Researcher: The target is a co-chaperone DjlA N-terminal domain-containing protein from an unclassified Okeania, and the binder is an antibody Fv.

Target: MNLVSVNNIIQLAALASVVDGHASDQEKNLIVEMGSDLLNTPQEQVRKILDRCIETFENQGFANHSEAALHSGLDALRSLDPSQKHLAFYICEKVIYQDGIESGEIEFIQQLDQLDRTAFS

Starting design: VH: QVQLVQSGAEVKKPGASVKVSCKASGYTFTLFYINWMRQAPGQGLEWMGWIDPGDGETTYADKFQGRVTFTLDTSISTAYMELSRLRSDDTAVYYCARSWPGVLPRLFHYWGQGTLVTVSS VL: DVVMTQSPLSLPVTLGQPASISCRSSQSLVYLANDNLLHWYLQKPGQSPQLLIYLASNRASGVPDRFSGSGSGTDFTLKISRVEAEDVGVYYCMQSFETPFTFGQGTKLEIK

Backbone model:
Amino acid sequence: MNLVSVNNIIQLAALASVVDGHASDQEKNLIVEMGSDLLNTPQEQVRKILDRCIETFENQGFANHSEAALHSGLDALRSLDPSQKHLAFYICEKVIYQDGIESGEIEFIQQLDQLDRTAFS
Amino acid sequence: QVQLVQSGAEVKKPGASVKVSCKASGYTFTLFYINWMRQAPGQGLEWMGWIDPGDGETTYADKFQGRVTFTLDTSISTAYMELSRLRSDDTAVYYCARSWPGVLPRLFHYWGQGTLVTVSS
Amino acid sequence: DVVMTQSPLSLPVTLGQPASISCRSSQSLVYLANDNLLHWYLQKPGQSPQLLIYLASNRASGVPDRFSGSGSGTDFTLKISRVEAEDVGVYYCMQSFETPFTFGQGTKLEIK
């Protein structure tokens, strides 16, 4: 998988981890493990991408489900093919399930998926 | 609080149709699938299909294809299941349940209370 | 269609004793990396089914920790470490790996 696609998938996972406030170490470790395995990318490289994305999103205040957070998610999805989008959403869903099946982030991720499907057919 | 409220029990004759409603509240109706299951007296559960309230797309289990129709009224957050050409073995409790769409597995955390449909001559 | 097979179908248990329910699928339920698309429901008498365990081993919110799920691939187990009177009902496993989603036949747990 090319580095641009890896960056965009990890960006989406980072967004899912910060959308409810703060990305926990447990969530970060999960993203690194799954990203490395599913994207065939060294863990250290995935962690580097992830840490940069989280720092950027925290500095921009994305924790409150802002319009900017949705726009960032749509931009990342835009360059992915259907199989890459599948992997991205799978990782996001795993992050969300760490907080339980009734996490408020479910609606954010579903809204993002619906917007992408209608905007980029 | 997520809630699914179904219409009341129905008694029908063979050859008739029945339409069961499922009114949703406590969440954004268009973001989640509505599934329909049934349970004959003393028997197990059987999945009949689902509808996506976002775009109205339906999937029916092959067993029910051609006899069941799922519809929506999004203005009142209500899903409908209509089963035609009723037979005595269609006697069952019919349930609606919400599922999470997307890439992760779909599961039924919230169920309606059930609607008994009795088909007798 | 994926066939789900439960055993036993009837499970009388003495209060305070453990219970164990087996569920087998006709094909592997492993999705991508190690997610087993197998869920457990309890239907108490006169009620709708309620979710107990999702993705083979995760307890749903509000489910007591005496319930646990395990297994992978085609073989799954639900365990109750100490059965209480409120645990009476019918237990179903369900696969969500492919449509049509299919349930096991149910295991009726009774207090003897």
């Amino acid at each position: 998988m090319n580095l641009v696609s890896v960056n965009n998938i990890i960006q989406l996972a980072a967004l899912a981890s910060v959308v409810d406030g703060h990305a926990s170490d447990q969530e970060k470790n999960l993203i690194v493990e799954m990203g490395s395995d599913l994207l065939n990318t060294p863990q250290e490289q995935v962690r580097k991408i992830l840490d940069r994305c989280i720092e950027t999103f925290e500095n921009q205040g994305f924790a409150n489900h802002s319009e900017a957070a949705l726009h960032s998610g749509l931009d990342a999805l835009r360059s992915l093919d259907p199989s890459q989008k599948h992997l991205a959403f799978y990782i996001c869903e795993k992050v969300i399930y760490q907080d339980g099946i009734e996490s408020g982030e479910i609606e954010f991720i579903q809204q993002l998926d619906q917007l992408d499907r209608t905007a980029f057919s | 609080q997520v809630q699914l409220v179904q219409s009341g029990a129905e008694v029908k004759k063979p050859g008739a149709s029945v339409k069961v409603s499922c009114k949703a509240s406590g969440y954004t109706f268009t973001l989640f699938y509505i599934n329909w299951m049934r349970q004959a007296p003393g028997q197990g559960l059987e999945w009949m299909g689902w509808i996506d309230p976002g775009d109205g797309e339906t999937t029916y289990a092959d067993k029910f294809q051609g006899r069941v129709t799922f519809t929506l009224d999004t203005s009142i957050s209500t899903a409908y299941m209509e089963l035609s050409r009723l037979r005595s073995d269609d006697t069952a409790v019919y349930y609606c349940a919400r599922s999470w769409p997307g890439v992760l597995p779909r599961l039924f955390h919230y169920w309606g209370q059930g609607t008994l449909v009795t088909v007798s001559s | 269609d994926v066939v789900m097979t439960q055993s036993p179908l009837s499970l009388p248990v003495t209060l305070g004793q453990p219970a164990s329910i087996s569920c087998r699928s006709s094909q592997s339920l492993v999705y991508l990396a190690n997610d087993n698309l197998l869920h457990w429901y309890l239907q108490k008498p006169g009620q709708s089914p309620q979710l107990l365990i999702y993705l083979a081993s995760n307890r749903a919110s509000g489910v007591p920790d005496r319930f646990s799920g395990s297994g992978s691939g085609t073989d799954f187990t639900l365990k109750i470490s100490r059965v209480e009177a409120e645990d009476v009902g019918v237990y179903y496993c369900m696969q969500s790996f492919e449509t049509p989603f299919t349930f096991g036949q149910g295991t009726k747990l009774e207090i003897k």

How does this design sit on the target?

Modeller: The structures are computer-generated, and every effect on binding is predicted from them rather than measured. Numbering is sequential along each chain, with no antibody scheme.

VH CDR-H3 occupies the middle of a largely helical site, where its Val103 and Leu104 make backbone hydrogen bonds with target Glu93. VH CDR-H1 lies along the target helix from Ile106 to Gln114. VL CDR-L1 gathers around target Tyr90, while VL Tyr54 and Leu55 rest against target Tyr97.

Researcher: With that as the reference, what does VH G102N do?

Modeller: VH Gly102, in CDR-H3, only grazes target Glu93 and Gln110. Predicted affinity is about level, so the reference stays. The asparagine lies against Glu93 and hydrogen-bonds to it, but that may only repay the cost of taking polar groups out of water.

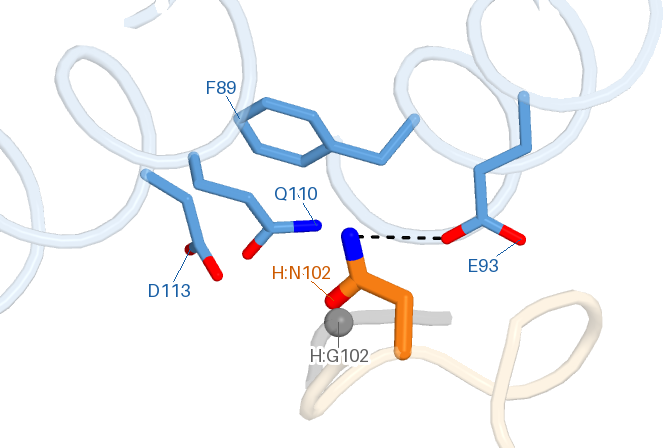
VH G102N, with the old side chain gray, the new one orange, and target Phe89, Glu93, Gln110 and Asp113 blue. Dashes in these pictures mark polar contacts in a single prediction; the discussion ignores those that don't recur across predictions.

Researcher: What about VH P101T together with VL Y54L?

Modeller: VH Pro101 touches target Gln110, and VL Tyr54, a framework residue, meets target Tyr97 and Ile101. Predicted affinity hardly moves, and neither edit is kept. The threonine hydrogen-bonds to Gln110, while the leucine retains Tyr97 but loses Ile101. A gain and a loss could be cancelling, or both edits could be neutral.

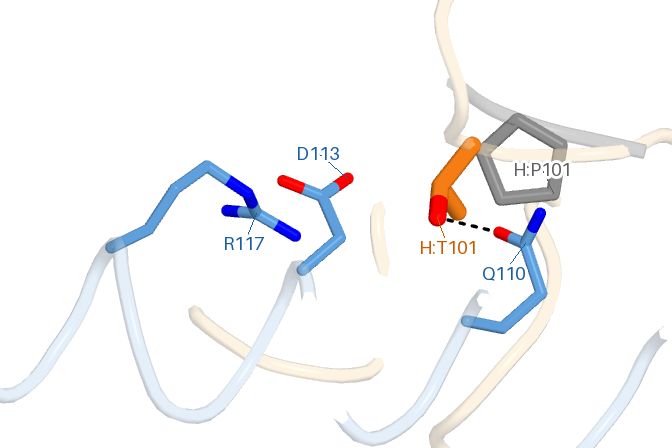
VH P101T beside target Gln110, Asp113 and Arg117.

Researcher: How does the candidate with VH W100N fare?

Modeller: VH Trp100, in CDR-H3, leans on target Tyr97 and Ile106. Predicted affinity rises, and this candidate becomes the reference. Asparagine trades that packing for a hydrogen bond to Tyr97. A small polar group may fit this spot more comfortably than a bulky indole ring.

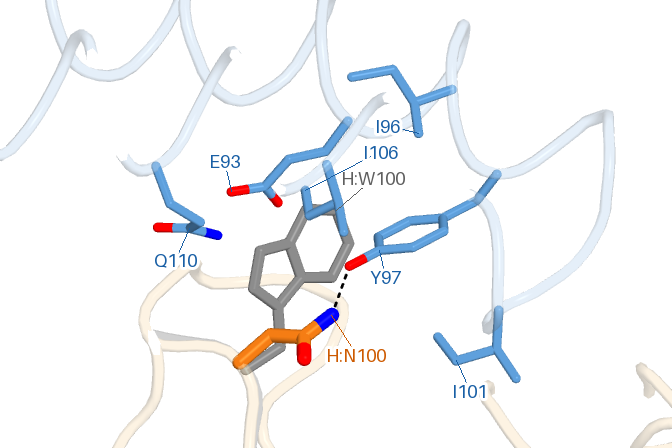
VH W100N among target Glu93, Ile96, Tyr97, Ile101, Ile106 and Gln110.

Researcher: And VH P105F with VL D35W?

Modeller: VH Pro105, in CDR-H3, brushes target Tyr97. VL Asp35, in CDR-L1, sits against target Tyr90 and Lys94, with a hydrogen bond to the tyrosine and a salt bridge to the lysine. Predicted affinity falls steeply, so the reference stands. The candidate cannot be placed reliably on the target, leaving its contacts unknown. Losing the salt bridge is a plausible cause, though either new ring could also crowd the interface.

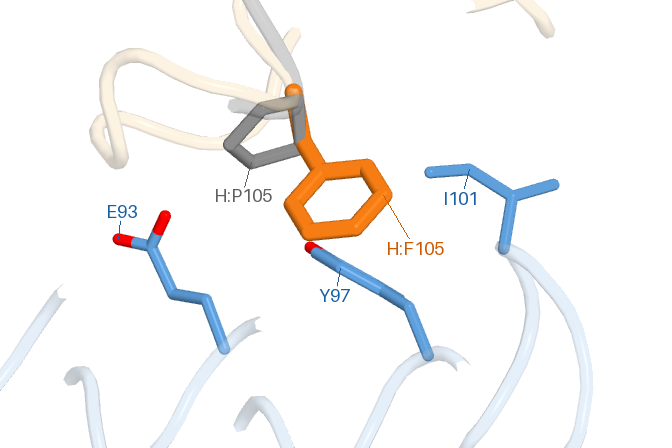
VH P105F laid onto the earlier design's pose, with target Glu93, Tyr97 and Ile101.

Researcher: What happens with VH L31S and VL D35Y?

Modeller: VH Leu31, in CDR-H1, lies across target Glu107, Gln110 and Gln111, and VL Asp35 still holds target Tyr90 and Lys94. There is a large fall in predicted affinity, and the pair is dropped. Again no trustworthy binding geometry emerges. Both candidates swap Asp35 for an aromatic residue, which suggests its charge or compact size matters, although neither changes it alone.

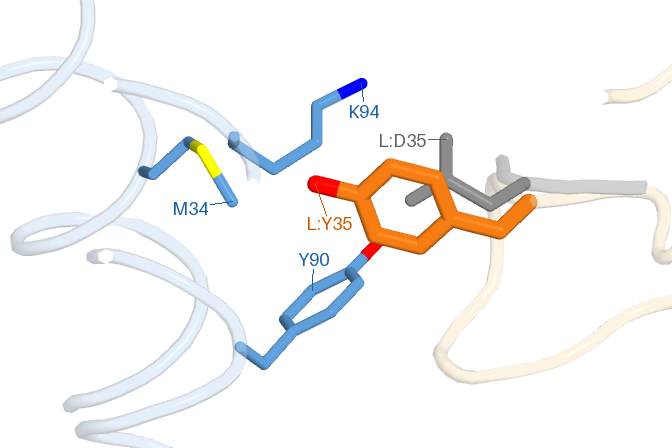
VL D35Y laid onto the earlier design's pose, with target Met34, Tyr90 and Lys94.

Researcher: What does VH L31Y do?

Modeller: It replaces that same leucine over target Glu107, Gln110 and Gln111. Predicted affinity holds steady, so leucine stays. Tyrosine keeps those neighbours and reaches target Gln114 too. The position seems to have room for a ring without rewarding it.

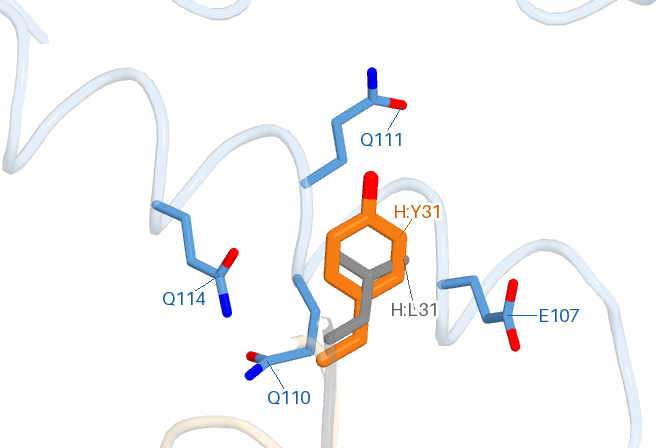
VH L31Y alongside target Glu107, Gln110, Gln111 and Gln114.

Researcher: And VL S61Y, in CDR-L2?

Modeller: VL Ser61 has no lasting contact with the target. The edit leaves predicted affinity much the same and is not adopted. The tyrosine reaches Glu102 in a target loop, but a ring beside a charged side chain at the edge of the site probably offers little.

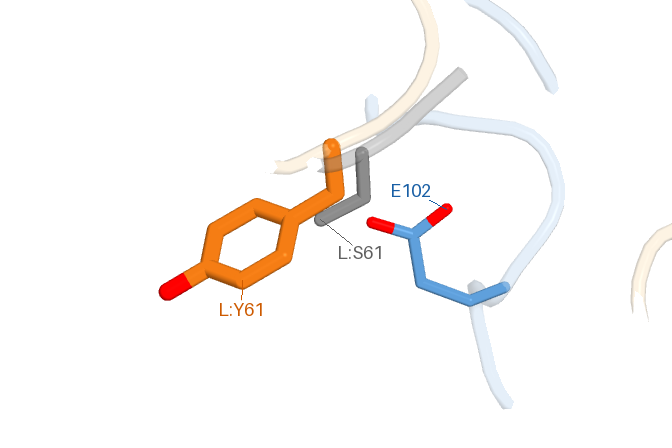
VL S61Y near target Glu102.

Researcher: What comes of VH P105L?

Modeller: VH Pro105 has just its light touch on target Tyr97. With leucine, predicted affinity rises, and the edit joins W100N in the reference. Leu105 settles against target Glu93 and Ile101, so it plausibly fills space that proline leaves open, and it may also relax the loop. VL Ala33 gains a backbone hydrogen bond with target Tyr90. VH Asn100 loses its bond to Tyr97, suggesting that bond is dispensable.

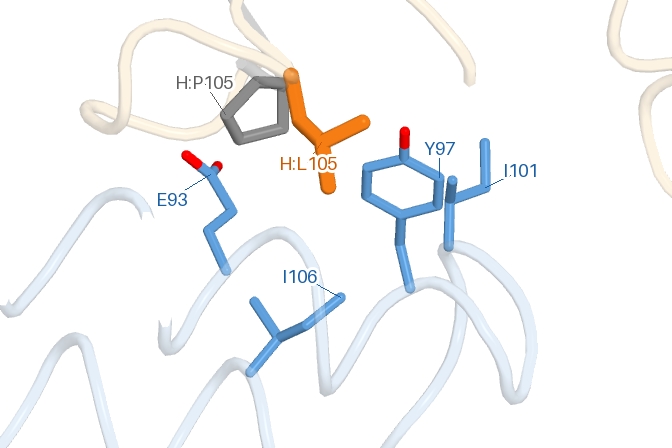
VH P105L among target Glu93, Tyr97, Ile101 and Ile106.

Researcher: How about VH G102L?

Modeller: The glycine still skims target Glu93 and Gln110. Predicted affinity shows no real change, and glycine remains. Leucine meets target Phe89, Glu93 and Asp113, but VH Leu31 and Leu104 give up some of their packing. As with asparagine here, added local contact does not seem to improve the interface as a whole.

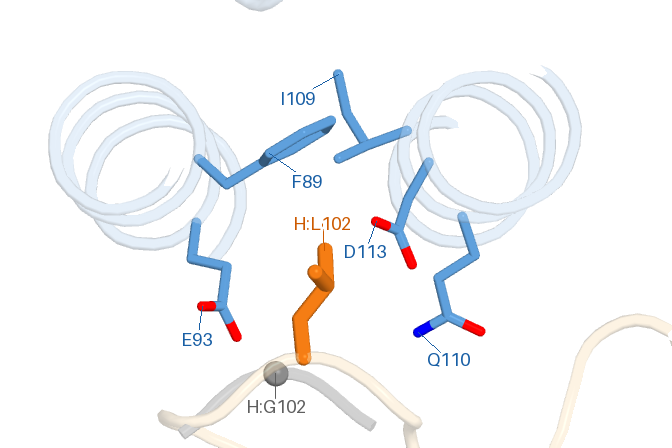
VH G102L with target Phe89, Glu93, Ile109, Gln110 and Asp113.

Researcher: What is the effect of VH Y110D?

Modeller: VH Tyr110, at the end of CDR-H3, makes only glancing contact with target Glu102 in this reference. Predicted affinity is essentially unchanged, as is the reference. Aspartate finds no consistent partner, and perhaps lies too far from Glu102 for repulsion to matter.

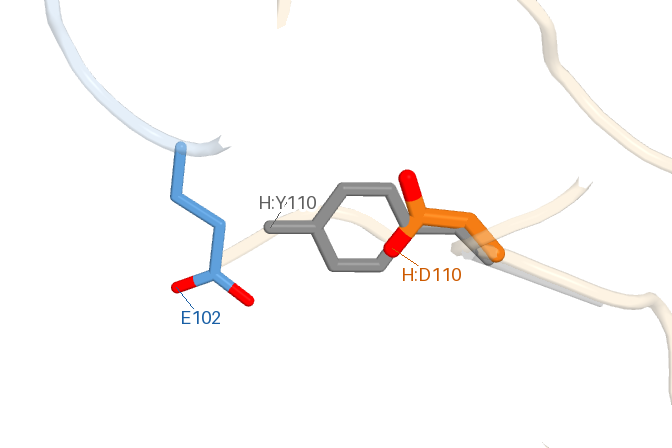
VH Y110D and target Glu102.

Researcher: And VH T28S combined with VL Y31D?

Modeller: VH Thr28, in CDR-H1, has backbone and side-chain hydrogen bonds with target Glu107. VL Tyr31, in CDR-L1, hydrogen-bonds to target His86 and rests against target Tyr90. Predicted affinity falls sharply, and both edits are discarded. The serine still bonds to Glu107, whereas the aspartate loses steady contact with the target. Removing the tyrosine is therefore the likelier cause, though the pairing prevents a firm assignment.

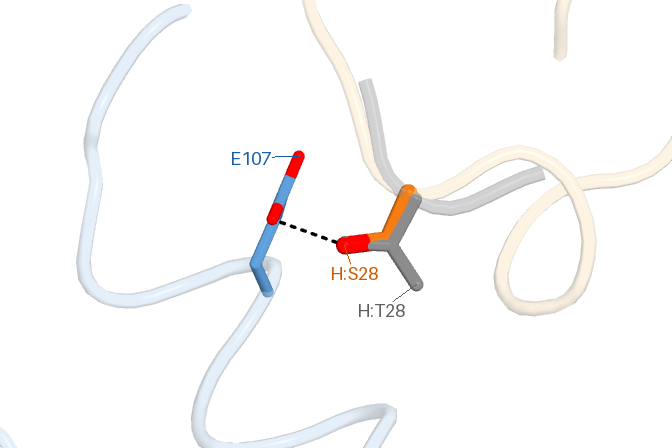
VH T28S next to target Glu107.

Researcher: What about VH P101K with VL N34G?

Modeller: VH Pro101 sits against target Gln110, while VL Asn34, in CDR-L1, has no regular target partner. Predicted affinity rises substantially, and both edits enter the reference. Lysine keeps the Gln110 contact, despite approaching the like charge of target Arg117, and glycine just grazes target Tyr90. VL Ala33 now reaches target Leu38, and VH Tyr110 hydrogen-bonds to target Glu102. Removing a proline and adding a glycine could each let a loop settle better, but their shares cannot be separated.

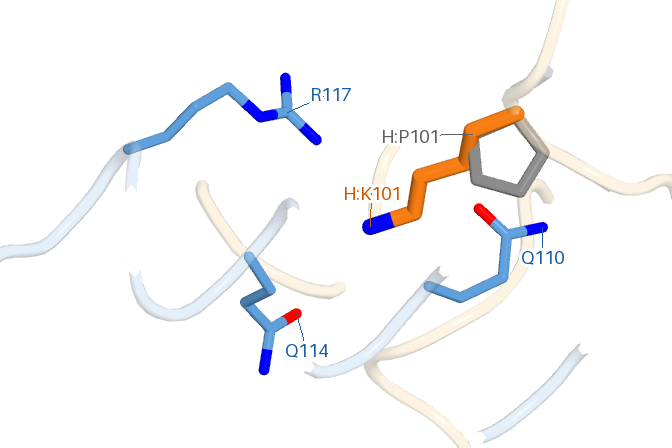
VH P101K beside target Gln110, Gln114 and Arg117.

Researcher: How does VH L104V compare?

Modeller: VH Leu104, in CDR-H3, nestles among target Tyr90, Glu93, Lys94 and Tyr97, with a backbone hydrogen bond to Glu93. Predicted affinity falls, so leucine is retained. Valine preserves that bond and touches both tyrosines, but loses the packing against Glu93 and Lys94. Neighbouring VH Val103 also loses its backbone bond to Glu93. The shorter, beta-branched side chain probably underfills the site and shifts the loop.

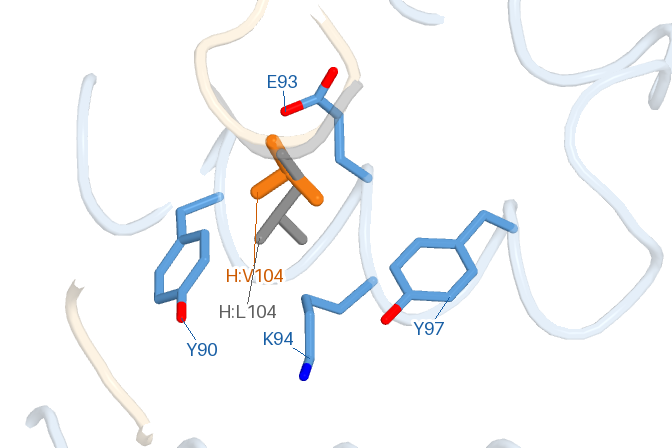
VH L104V among target Tyr90, Glu93, Lys94 and Tyr97.

Researcher: What does VH T28K do?

Modeller: In this reference, VH Thr28 only brushes target Glu107. Predicted affinity stays about where it is, and threonine remains. Lysine skims target Glu107 and Gln111 without forming a salt bridge. This tolerance fits the idea that VL Y31D accounts for the fall when paired with VH T28S.

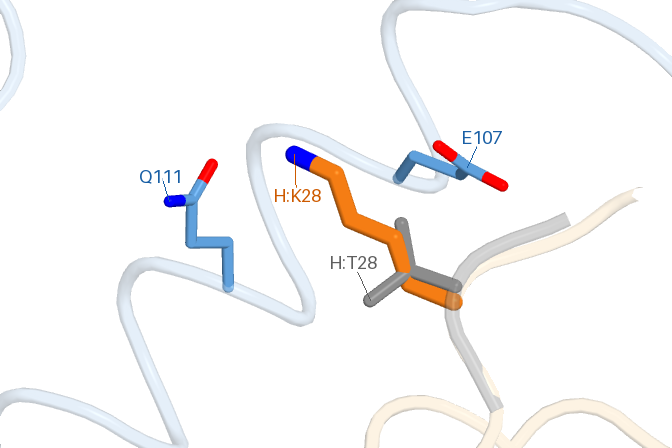
VH T28K near target Glu107 and Gln111.

Researcher: And VH K101S?

Modeller: VH Lys101 lies along target Gln110, close to target Arg117. The edit brings a fall in predicted affinity, so lysine stays. Serine hydrogen-bonds to Gln110, but VH Thr30, Leu105 and Tyr110 lose hydrogen bonds to the target. Lysine's length may help seat the surrounding loops. Together with the threonine candidate, this suggests that a short side chain bonding to Gln110 is no substitute.

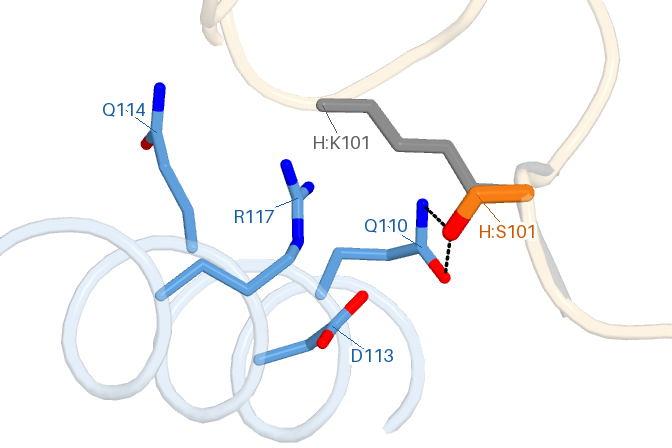
VH K101S with target Gln110, Asp113, Gln114 and Arg117.

Researcher: What happens with VH H109R?

Modeller: VH His109, in CDR-H3, contacts target Ile101 and Glu102 and hydrogen-bonds to the latter. Predicted affinity is roughly the same, and histidine is kept. Arginine still touches Ile101 and forms a salt bridge with Glu102, apparently exchanging one polar interaction for another of similar worth.

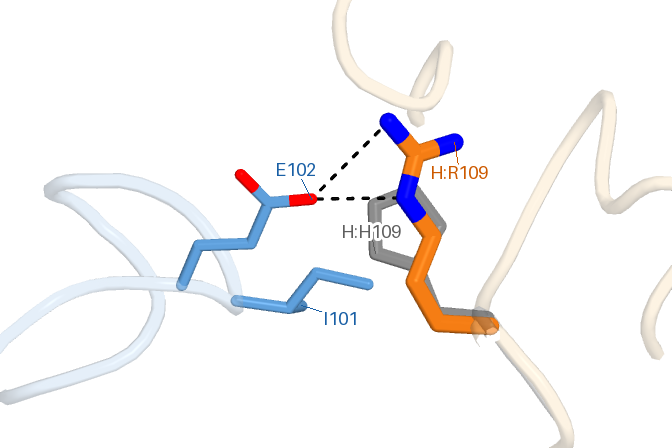
VH H109R beside target Ile101 and Glu102.

Researcher: Which design is best overall?

Modeller: The one carrying VH W100N, P101K and P105L with VL N34G. Its predicted affinity is far above the starting design's, and its interface is modelled with confidence.

Final design: VH: QVQLVQSGAEVKKPGASVKVSCKASGYTFTLFYINWMRQAPGQGLEWMGWIDPGDGETTYADKFQGRVTFTLDTSISTAYMELSRLRSDDTAVYYCARSNKGVLLRLFHYWGQGTLVTVSS VL: DVVMTQSPLSLPVTLGQPASISCRSSQSLVYLAGDNLLHWYLQKPGQSPQLLIYLASNRASGVPDRFSGSGSGTDFTLKISRVEAEDVGVYYCMQSFETPFTFGQGTKLEIK

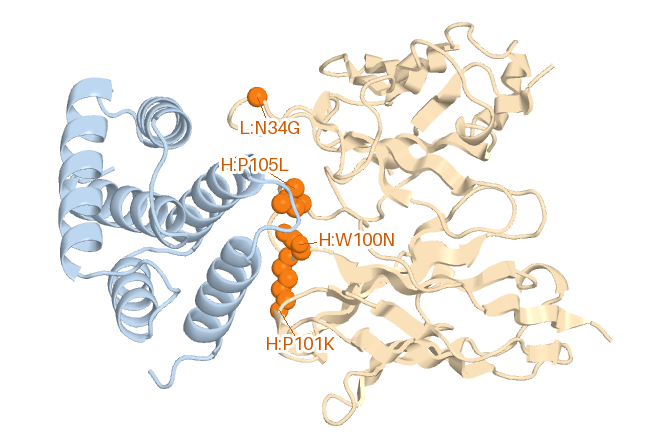
The whole final complex, with the target pale blue, the binder pale orange, and side chains that differ from the start as orange spheres.

Researcher: So what does this target want from a binder?

Modeller: The predictions favor a CDR-H3 with backbone hydrogen bonds between VH residues 103 to 105 and target Glu93. They prefer leucine at VH 104, between target Tyr90 and Tyr97, and at VH 105, reaching target Ile101. Small, polar asparagine does better than tryptophan at VH 100. Long lysine does better than serine at VH 101, and its gain over proline comes together with glycine at VL 34.

Around target His86, Tyr90 and Lys94, they favor keeping aromatic VL Tyr31 and acidic VL Asp35, though that evidence comes from paired edits. On the flanks, VH 31 accepts leucine or tyrosine against the target helix, and VH 109 accepts histidine or arginine beside target Glu102.

They argue against shortening VH Leu104 or Lys101 and, less certainly, against an aromatic at VL 35 or an acid at VL 31. The single edits at VH 28, 102 and 110 and VL 61 bring no predicted gain, so an added contact appears to matter less than keeping the central loops well seated.